The target, a bacterial PadR transcription regulator N-terminal domain-containing protein: MWWDDSALLGEFEQLVLLALLRLGSGAYGAAIRREIEARAGRRLSTSMAYVTLQRLEAKGLVCSYVGDPTRSRGGRRRKHYLMHDAGRRALVRACRTFTAMAEGLEPELTGAHDA

The starting design, an 86-residue minibinder: SLKEFLDKLDKLIEKESKFFKSKKAKKNLKEFKEEAKEILEAKAKGASEEEIDDKIENLQQKVEPSGDKNLEKVFIFFLFILDELQ

The predicted pose of the binder on its target:
């Protein structure tokens, strides 16, 4: 069970799923990329965002639809992504695993104190 | 330079064209190439990130409903080329 590769999430897959939780139902690719960049303080390439979303969808961890409730009045229709229940469970498992492994390491992980 | 990235796009299309057999598939690939060139040109001219994102999403919406996995592959490789263009 713990070693089931079909449930393992790569780093960018975890970041995308976290961004989906933050953005809610209306998350399109560019918004997801920008949320990760703003929160993580790192640039994320356009290709990585789309490849990651495509991979998550192929794994059944997210689904998508073409909807634009705020842009349909004069804007562009965009592909939106939703986290599937399986994606939610995989993300929770990954976060719990990381938290368990990091427990007690906060001095090392929260600030490198240089001399 | 823009010319270097247009050459990369041309090479991608040429390499992948052997997988596009039907007249419809070849037409779709040709239309894709024209739109991809427009995106590269716009980015090289300093178009905003929002404008480029909109163009990419418009292209994606033409590619994905086609169901053509060869065209989806070309789209992904194009995004890698686009990422290299600064």
């Amino acid at each position: 069970m713990w070693w089931d590769d079909s449930a393992l999430l790569g780093e960018f897959e975890q970041l995308v799923l976290l961004a989906l939780l933050r953005l809610g139902s209306g998350a399109y690719g560019a918004a997801i990329r920008r949320e990760i960049e703003a929160r993580a303080g790192r640039r994320l390439s356009t290709s990585m965002a789309y490849v990651t979303l495509q991979r998550l969808e192929a794994k059944g961890l997210v689904c998508s639809y073409v909807g634009d409730p705020t842009r349909s009045r004069g804007g562009r229709r965009r592909k939106h992504y939703l986290m599937h229940d399986a994606g939610r469970r995989a993300l929770v498992r990954a976060c719990r695993t990381f938290t368990a492994m990091a427990e007690g390491l906060e001095p090392e992980l929260t600030g490198a104190h240089d001399a | 330079s823009l010319k270097e990235f247009l050459d990369k796009l041309d090479k991608l299309i040429e390499k992948e064209s052997k997988f596009f057999k039907s007249k419809k598939a070849k037409k779709n690939l040709k239309e894709f190439k024209e739109e991809a060139k427009e995106i590269l040109e716009a980015k090289a001219k300093g178009a905003s990130e929002e404008e480029i994102d909109d163009k990419i999403e418009n292209l994606q919406q033409k590619v994905e409903p086609s169901g053509d996995k060869n065209l989806e592959k070309v789209f992904i490789f194009f995004l890698f080329i686009l990422d290299e263009l600064q």

The site combined helical target residues, including Ala30, Arg33, Arg34, Ser47, Tyr50 and Gln54, with loops bearing Tyr28, Thr46 and Arg76 to Arg78, and strands bearing Val66, Lys79 and Tyr81. The binder faced it with its third and fourth helices. Nothing was measured in a lab: all structures and outcomes here were computed.

The first design put isoleucine in place of Glu57, a residue of the binder's third helix that formed a salt bridge with the target's Arg78. Predicted affinity fell relative to the starting design. Isoleucine still lay against Arg78 but could not pair with its charge, suggesting that this position needed a polar group.

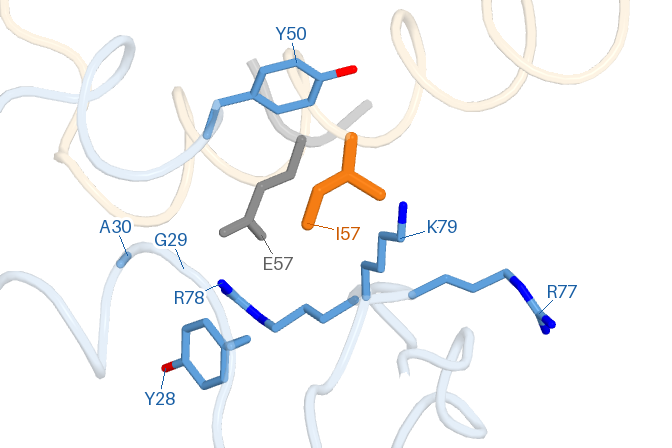
Isoleucine in place of Glu57 near the target's Tyr50 and Arg78, with the old side chain gray, the new one orange and target residues blue. Dashes in these pictures mark polar contacts in a single prediction; the text counts only contacts that most of the models share.

Next came alanine in place of the binder's Leu79, which rested on the target's Ser47 and Tyr50 from the fourth helix. This was predicted to weaken binding. Alanine touched Thr46 and Ser47 but fell short of Tyr50, so leucine's nonpolar contact with the ring probably mattered.

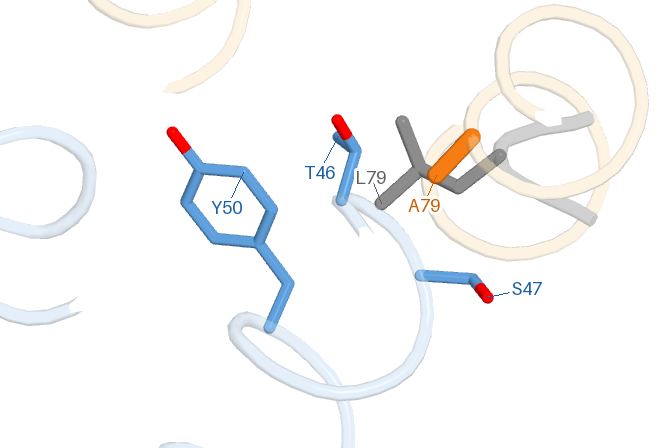
Alanine in place of Leu79, with the target's Thr46, Ser47 and Tyr50.

Serine in place of Leu79 was paired with arginine in place of the binder's Gln60, which touched the target's Tyr50 and hydrogen-bonded to Tyr81. The modelled interface deteriorated sharply. No reliable placement of the binder emerged, leaving the contacts unknown and the responsibility undivided between the edits.

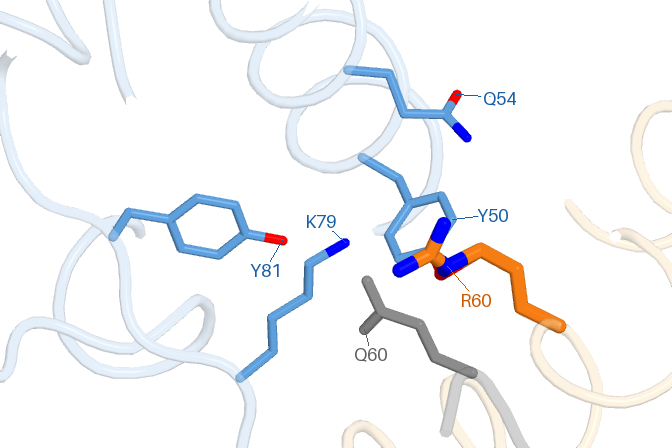
Arginine in place of Gln60, with the target's Tyr50, Gln54, Lys79 and Tyr81.

Another design had alanine in place of Glu72, a fourth-helix binder residue that only grazed the target's Gln54. Predicted affinity rose, and this became the current lead. Alanine hardly touched Gln54 either, but the binder's Glu57 traded its Arg78 salt bridge for a hydrogen bond to the target's Gly29 backbone and contact with Ala30. A smaller residue may have let the binder settle differently.

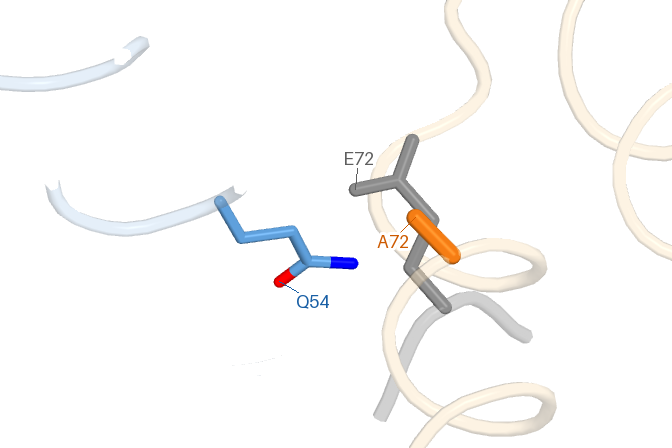
Alanine in place of Glu72, beside the target's Gln54.

Aspartate was then tried in place of the binder's Glu57, which now hydrogen-bonded to the target's Tyr50 and the backbone of Gly29 and Ala30. The result was a poorer predicted binder than the current lead. Aspartate paired with Arg78 and made none of those hydrogen bonds, which in this setting were apparently worth more than a salt bridge.

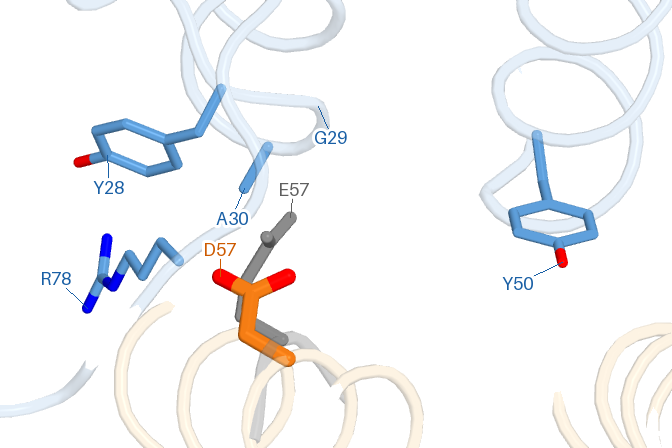
Aspartate in place of Glu57, with the target's Gly29, Ala30, Tyr50 and Arg78.

Glutamate in place of Asp53 lengthened a third-helix binder residue that touched the target's Ala30 and formed salt bridges with Arg33 and Arg34. The edit was expected to hurt. Those contacts survived, but the binder's Glu57 lost its bond to Gly29, perhaps because the longer acid shifted the helix.

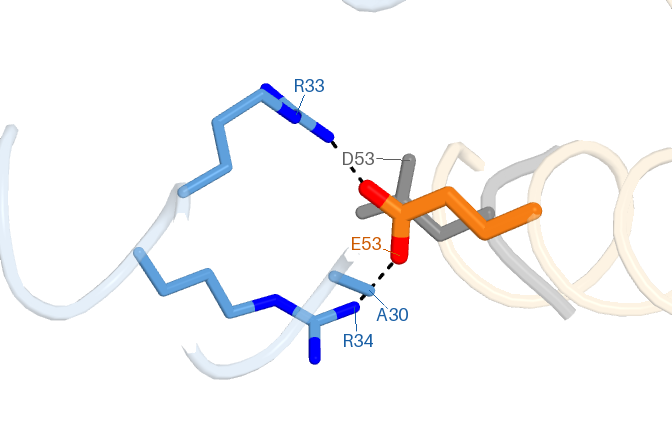
Glutamate in place of Asp53, with the target's Ala30, Arg33 and Arg34.

On the binder's fourth helix, methionine went in place of Phe75, which lay against the target's Tyr50, and valine in place of Phe80, which covered Ser47 and Val51. Predicted affinity dropped. Methionine kept the Tyr50 contact, but valine scarcely reached Ser47 and missed Val51, while the binder's Ile56 and Glu57 also lost contacts. Reduced nonpolar coverage was a plausible cause, though neither edit was tested alone.

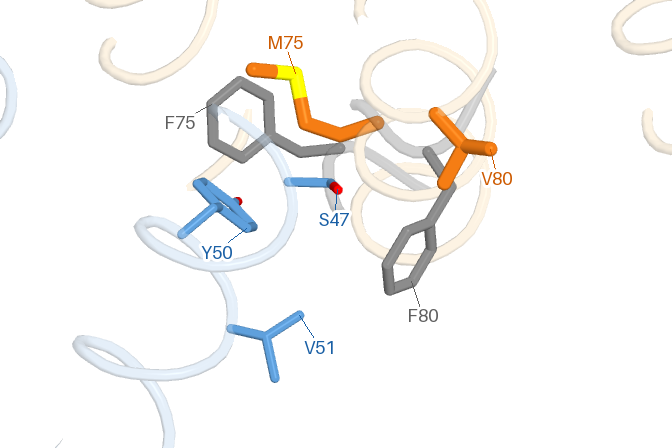
Valine in place of Phe80 and methionine in place of Phe75, with the target's Ser47, Tyr50 and Val51.

The next design combined glutamine in place of Glu16, on the binder's first helix and without lasting target contact, with asparagine in place of Gln60, which touched the target's Tyr50 and Lys79 and hydrogen-bonded to Tyr81. The pair was predicted to strengthen binding, and both edits entered the current lead. Gln16 stayed clear of the target. Asparagine kept the tyrosine contacts but left Lys79, and the binder's Leu79 gained contact with Thr46. The shorter amide may have fitted more closely, but its share of the gain was not isolated.

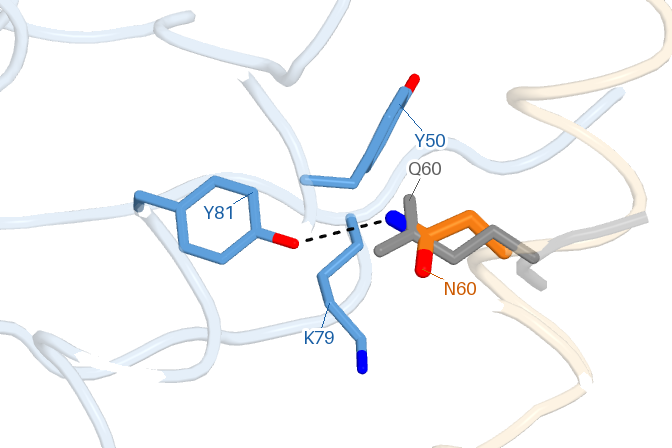
Asparagine in place of Gln60, with the target's Tyr50, Lys79 and Tyr81.

Aspartate in place of Glu57, which still bonded to the target's Gly29, Ala30 and Tyr50, returned alongside alanine in place of the binder's Gln61, which lay against Val66, Arg77 and Arg78. The modelled interface improved, making this the current lead. This time aspartate preserved the hydrogen bonds. Alanine kept glutamine's neighbours and added Lys79, while the binder's Asn58 bonded to the Arg77 backbone. Smaller residues at 60 and 61 may have brought the helix close enough for the shorter acid to reach, showing why an edit should be judged in context.

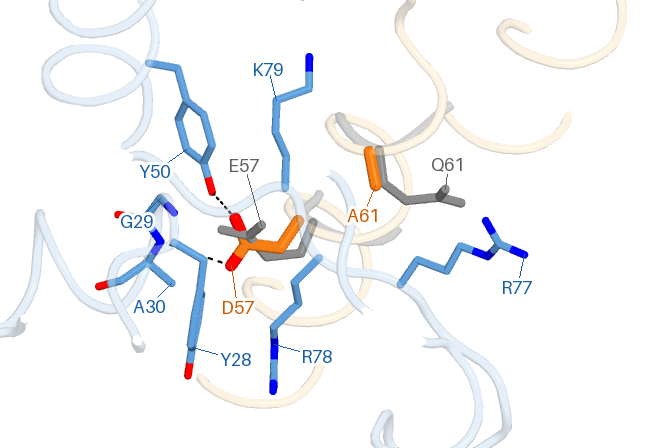
Aspartate in place of Glu57 and alanine in place of Gln61, with the target's Gly29, Ala30, Tyr50 and Arg77 to Lys79.

Methionine in place of Ile56 and serine in place of Leu79 altered binder residues that both rested on the target's Tyr50. This design was a poorer predicted binder. Methionine stayed on the ring, whereas serine touched only Ser47. That echoed alanine at 79, although methionine could also have contributed.

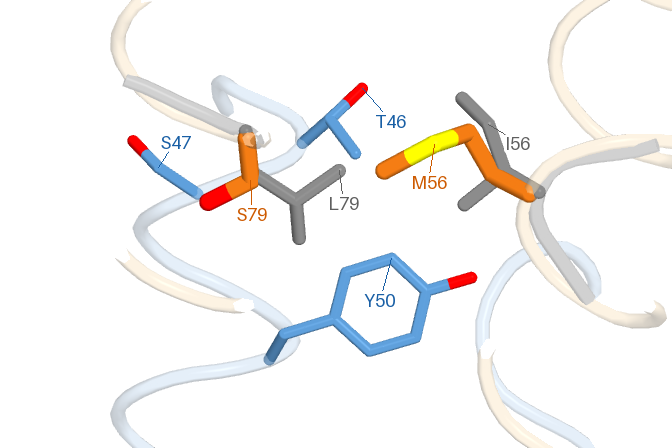
Serine in place of Leu79 and methionine in place of Ile56, with the target's Thr46, Ser47 and Tyr50.

Glutamate in place of the binder's Asp54, which paired with the target's Arg78, came with glutamine in place of Ala72, whose backbone now hydrogen-bonded to the target's Gln54. Together they were expected to hurt. Glutamate switched to the target's Arg73, and Gln72 lost the backbone bond. Either longer side chain may have disturbed a close fit.

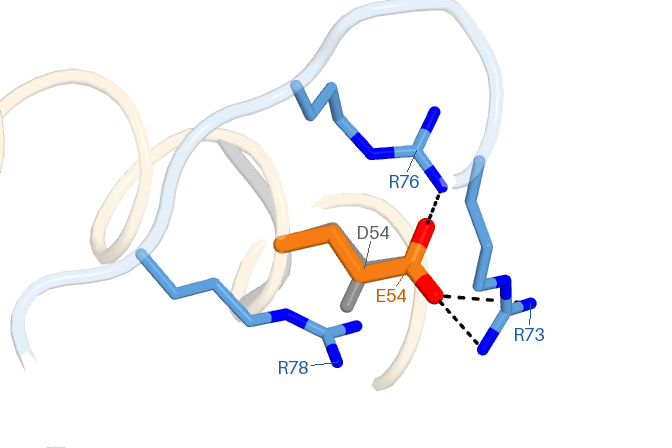
Glutamate in place of Asp54, with the target's Arg73, Arg76 and Arg78.

Another pair put arginine in place of the binder's Ala61, nestled against the target's Val66 and Arg77 to Lys79, and histidine in place of Leu79, which touched Ser47 and Tyr50. Predicted affinity fell steeply. The model found no trustworthy arrangement for the complex. A bulky positive residue among basic neighbours and a more polar residue at 79 were both plausible causes.

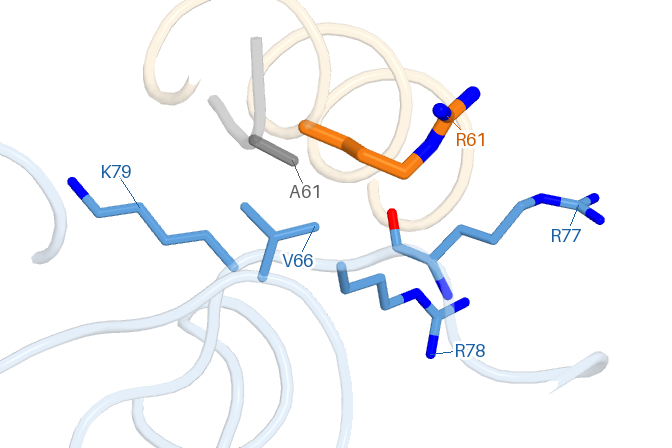
Arginine in place of Ala61, with the target's Val66, Arg77, Arg78 and Lys79.

Asparagine in place of Glu51 changed a third-helix binder residue that merely brushed the target's Arg76. Predicted affinity was essentially unchanged, and the current lead stayed. Asparagine made no persistent contact, consistent with a peripheral position.

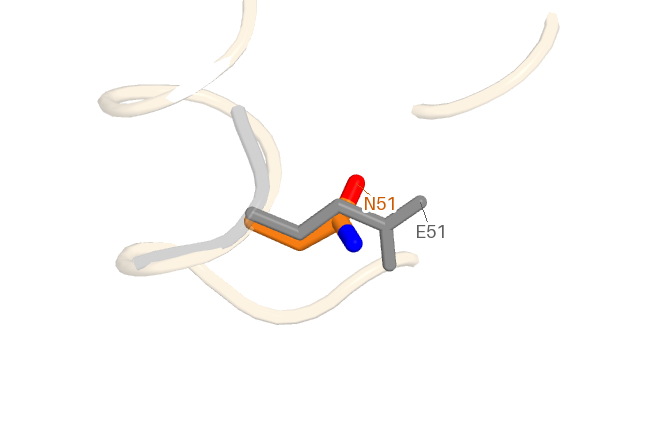
Asparagine in place of Glu51, with no target residue near enough to draw.

Glutamine in place of the binder's Asn60, which contacted the target's Tyr50 and Tyr81, was combined with glutamate in place of Pro65, a loop residue with no regular target partner. The modelled interface was about as good as before, and neither edit was kept. Glutamine regained Lys79 and glutamate formed a salt bridge with Arg77, but the binder's Asp57 lost its bond to Gly29. Gains and losses may have cancelled.

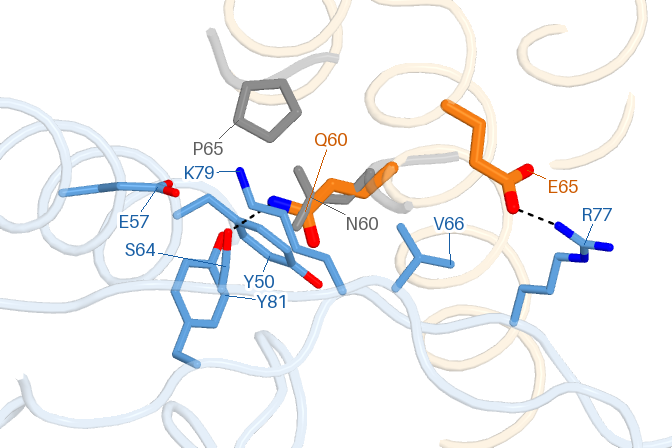
Glutamine in place of Asn60 and glutamate in place of Pro65, with the target's Tyr50, Val66, Arg77, Lys79 and Tyr81.

Serine went in place of the binder's Glu50, a third-helix residue in faint contact with the target's Arg34, and phenylalanine in place of Ala72, whose backbone bonded to Gln54. This was predicted to weaken binding greatly. Serine had no stable contact. Phenylalanine lay against Gln54 without the backbone bond, and the binder's Ile76 lost touch with that residue. Crowding at 72 would fit the earlier results there, though serine's part remained unknown.

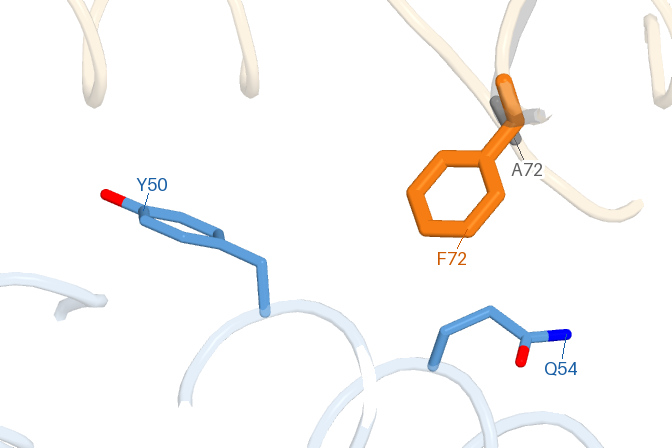
Phenylalanine in place of Ala72, with the target's Tyr50 and Gln54.

Alanine in place of Asp83 removed a fourth-helix binder acid that hydrogen-bonded to the target's Ser47 side chain and the backbone of Thr46 and Ser47. The design was a far poorer predicted binder. Alanine only skimmed Ser47, and the binder's Phe80 lost Val51. The acid had probably served as an anchor, since a carboxylate suits the exposed backbone NH groups at the start of a helix.

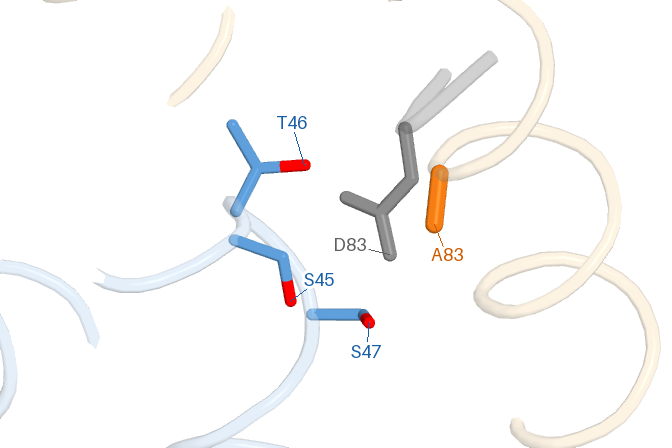
Alanine in place of Asp83, with the target's Ser45, Thr46 and Ser47.

Glutamate in place of that same Asp83, bonded to the target's Thr46 and Ser47, was tried with phenylalanine in place of the binder's Glu50, at the fringe of Arg34. Predicted affinity held roughly level, so the current lead remained. Phenylalanine rested on Arg34, and glutamate retained the hydrogen bonds. Phe80 again lost Val51, suggesting that the missing bonds better explained alanine's large effect.

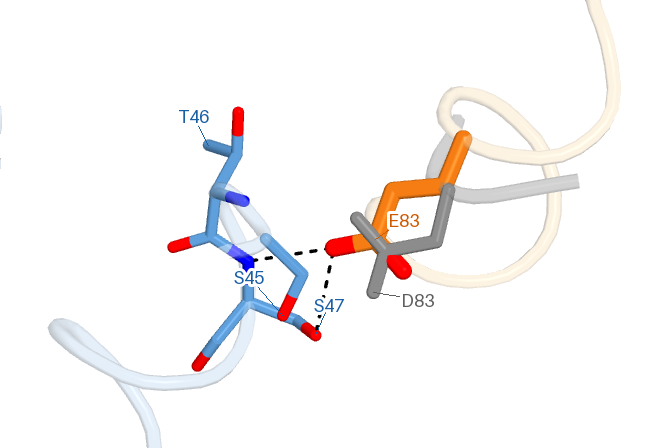
Glutamate in place of Asp83, with the target's Ser45, Thr46 and Ser47.

The best design overall carried glutamine in place of Glu16, aspartate in place of Glu57, asparagine in place of Gln60, and alanine in place of both Gln61 and Glu72. It was a far better predicted binder than the start, with a confidently modelled interface.

Its sequence: SLKEFLDKLDKLIEKQSKFFKSKKAKKNLKEFKEEAKEILEAKAKGASEEEIDDKIDNLNAKVEPSGDKNLAKVFIFFLFILDELQ

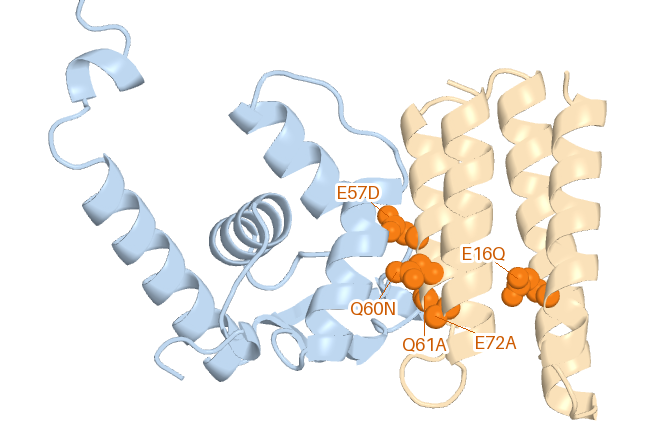
The final complex, with the target pale blue, the binder pale orange and side chains that differ from the start as orange spheres.

For this target, the predictions favor a binder with acidic anchors around a nonpolar patch. Binder position 83 needs a carboxylate for the target's Thr46 and Ser47, with aspartate preferred to alanine and glutamate apparently tolerated. Position 57 needs an acid that reaches Tyr50 and the Gly29 and Ala30 backbone, its best length depending on its neighbours. Aspartate suits 53, facing Arg33 and Arg34, and less certainly 54, facing Arg78.

The binder's Ile56, Phe75, Ile76, Leu79 and Phe80 cover the target's Ser47, Tyr50 and Val51, with the clearest evidence for leucine at 79. The predictions also favor an amide at 60 for Tyr81, and alanine at 72 and probably 61, where the chains come close. They argue against shrinking the nonpolar patch, adding bulk at 72 or removing the acids at 57 and 83. Arginine at 60 or 61, beside the target's basic residues, also looks risky, although each was tried only alongside the loss of Leu79.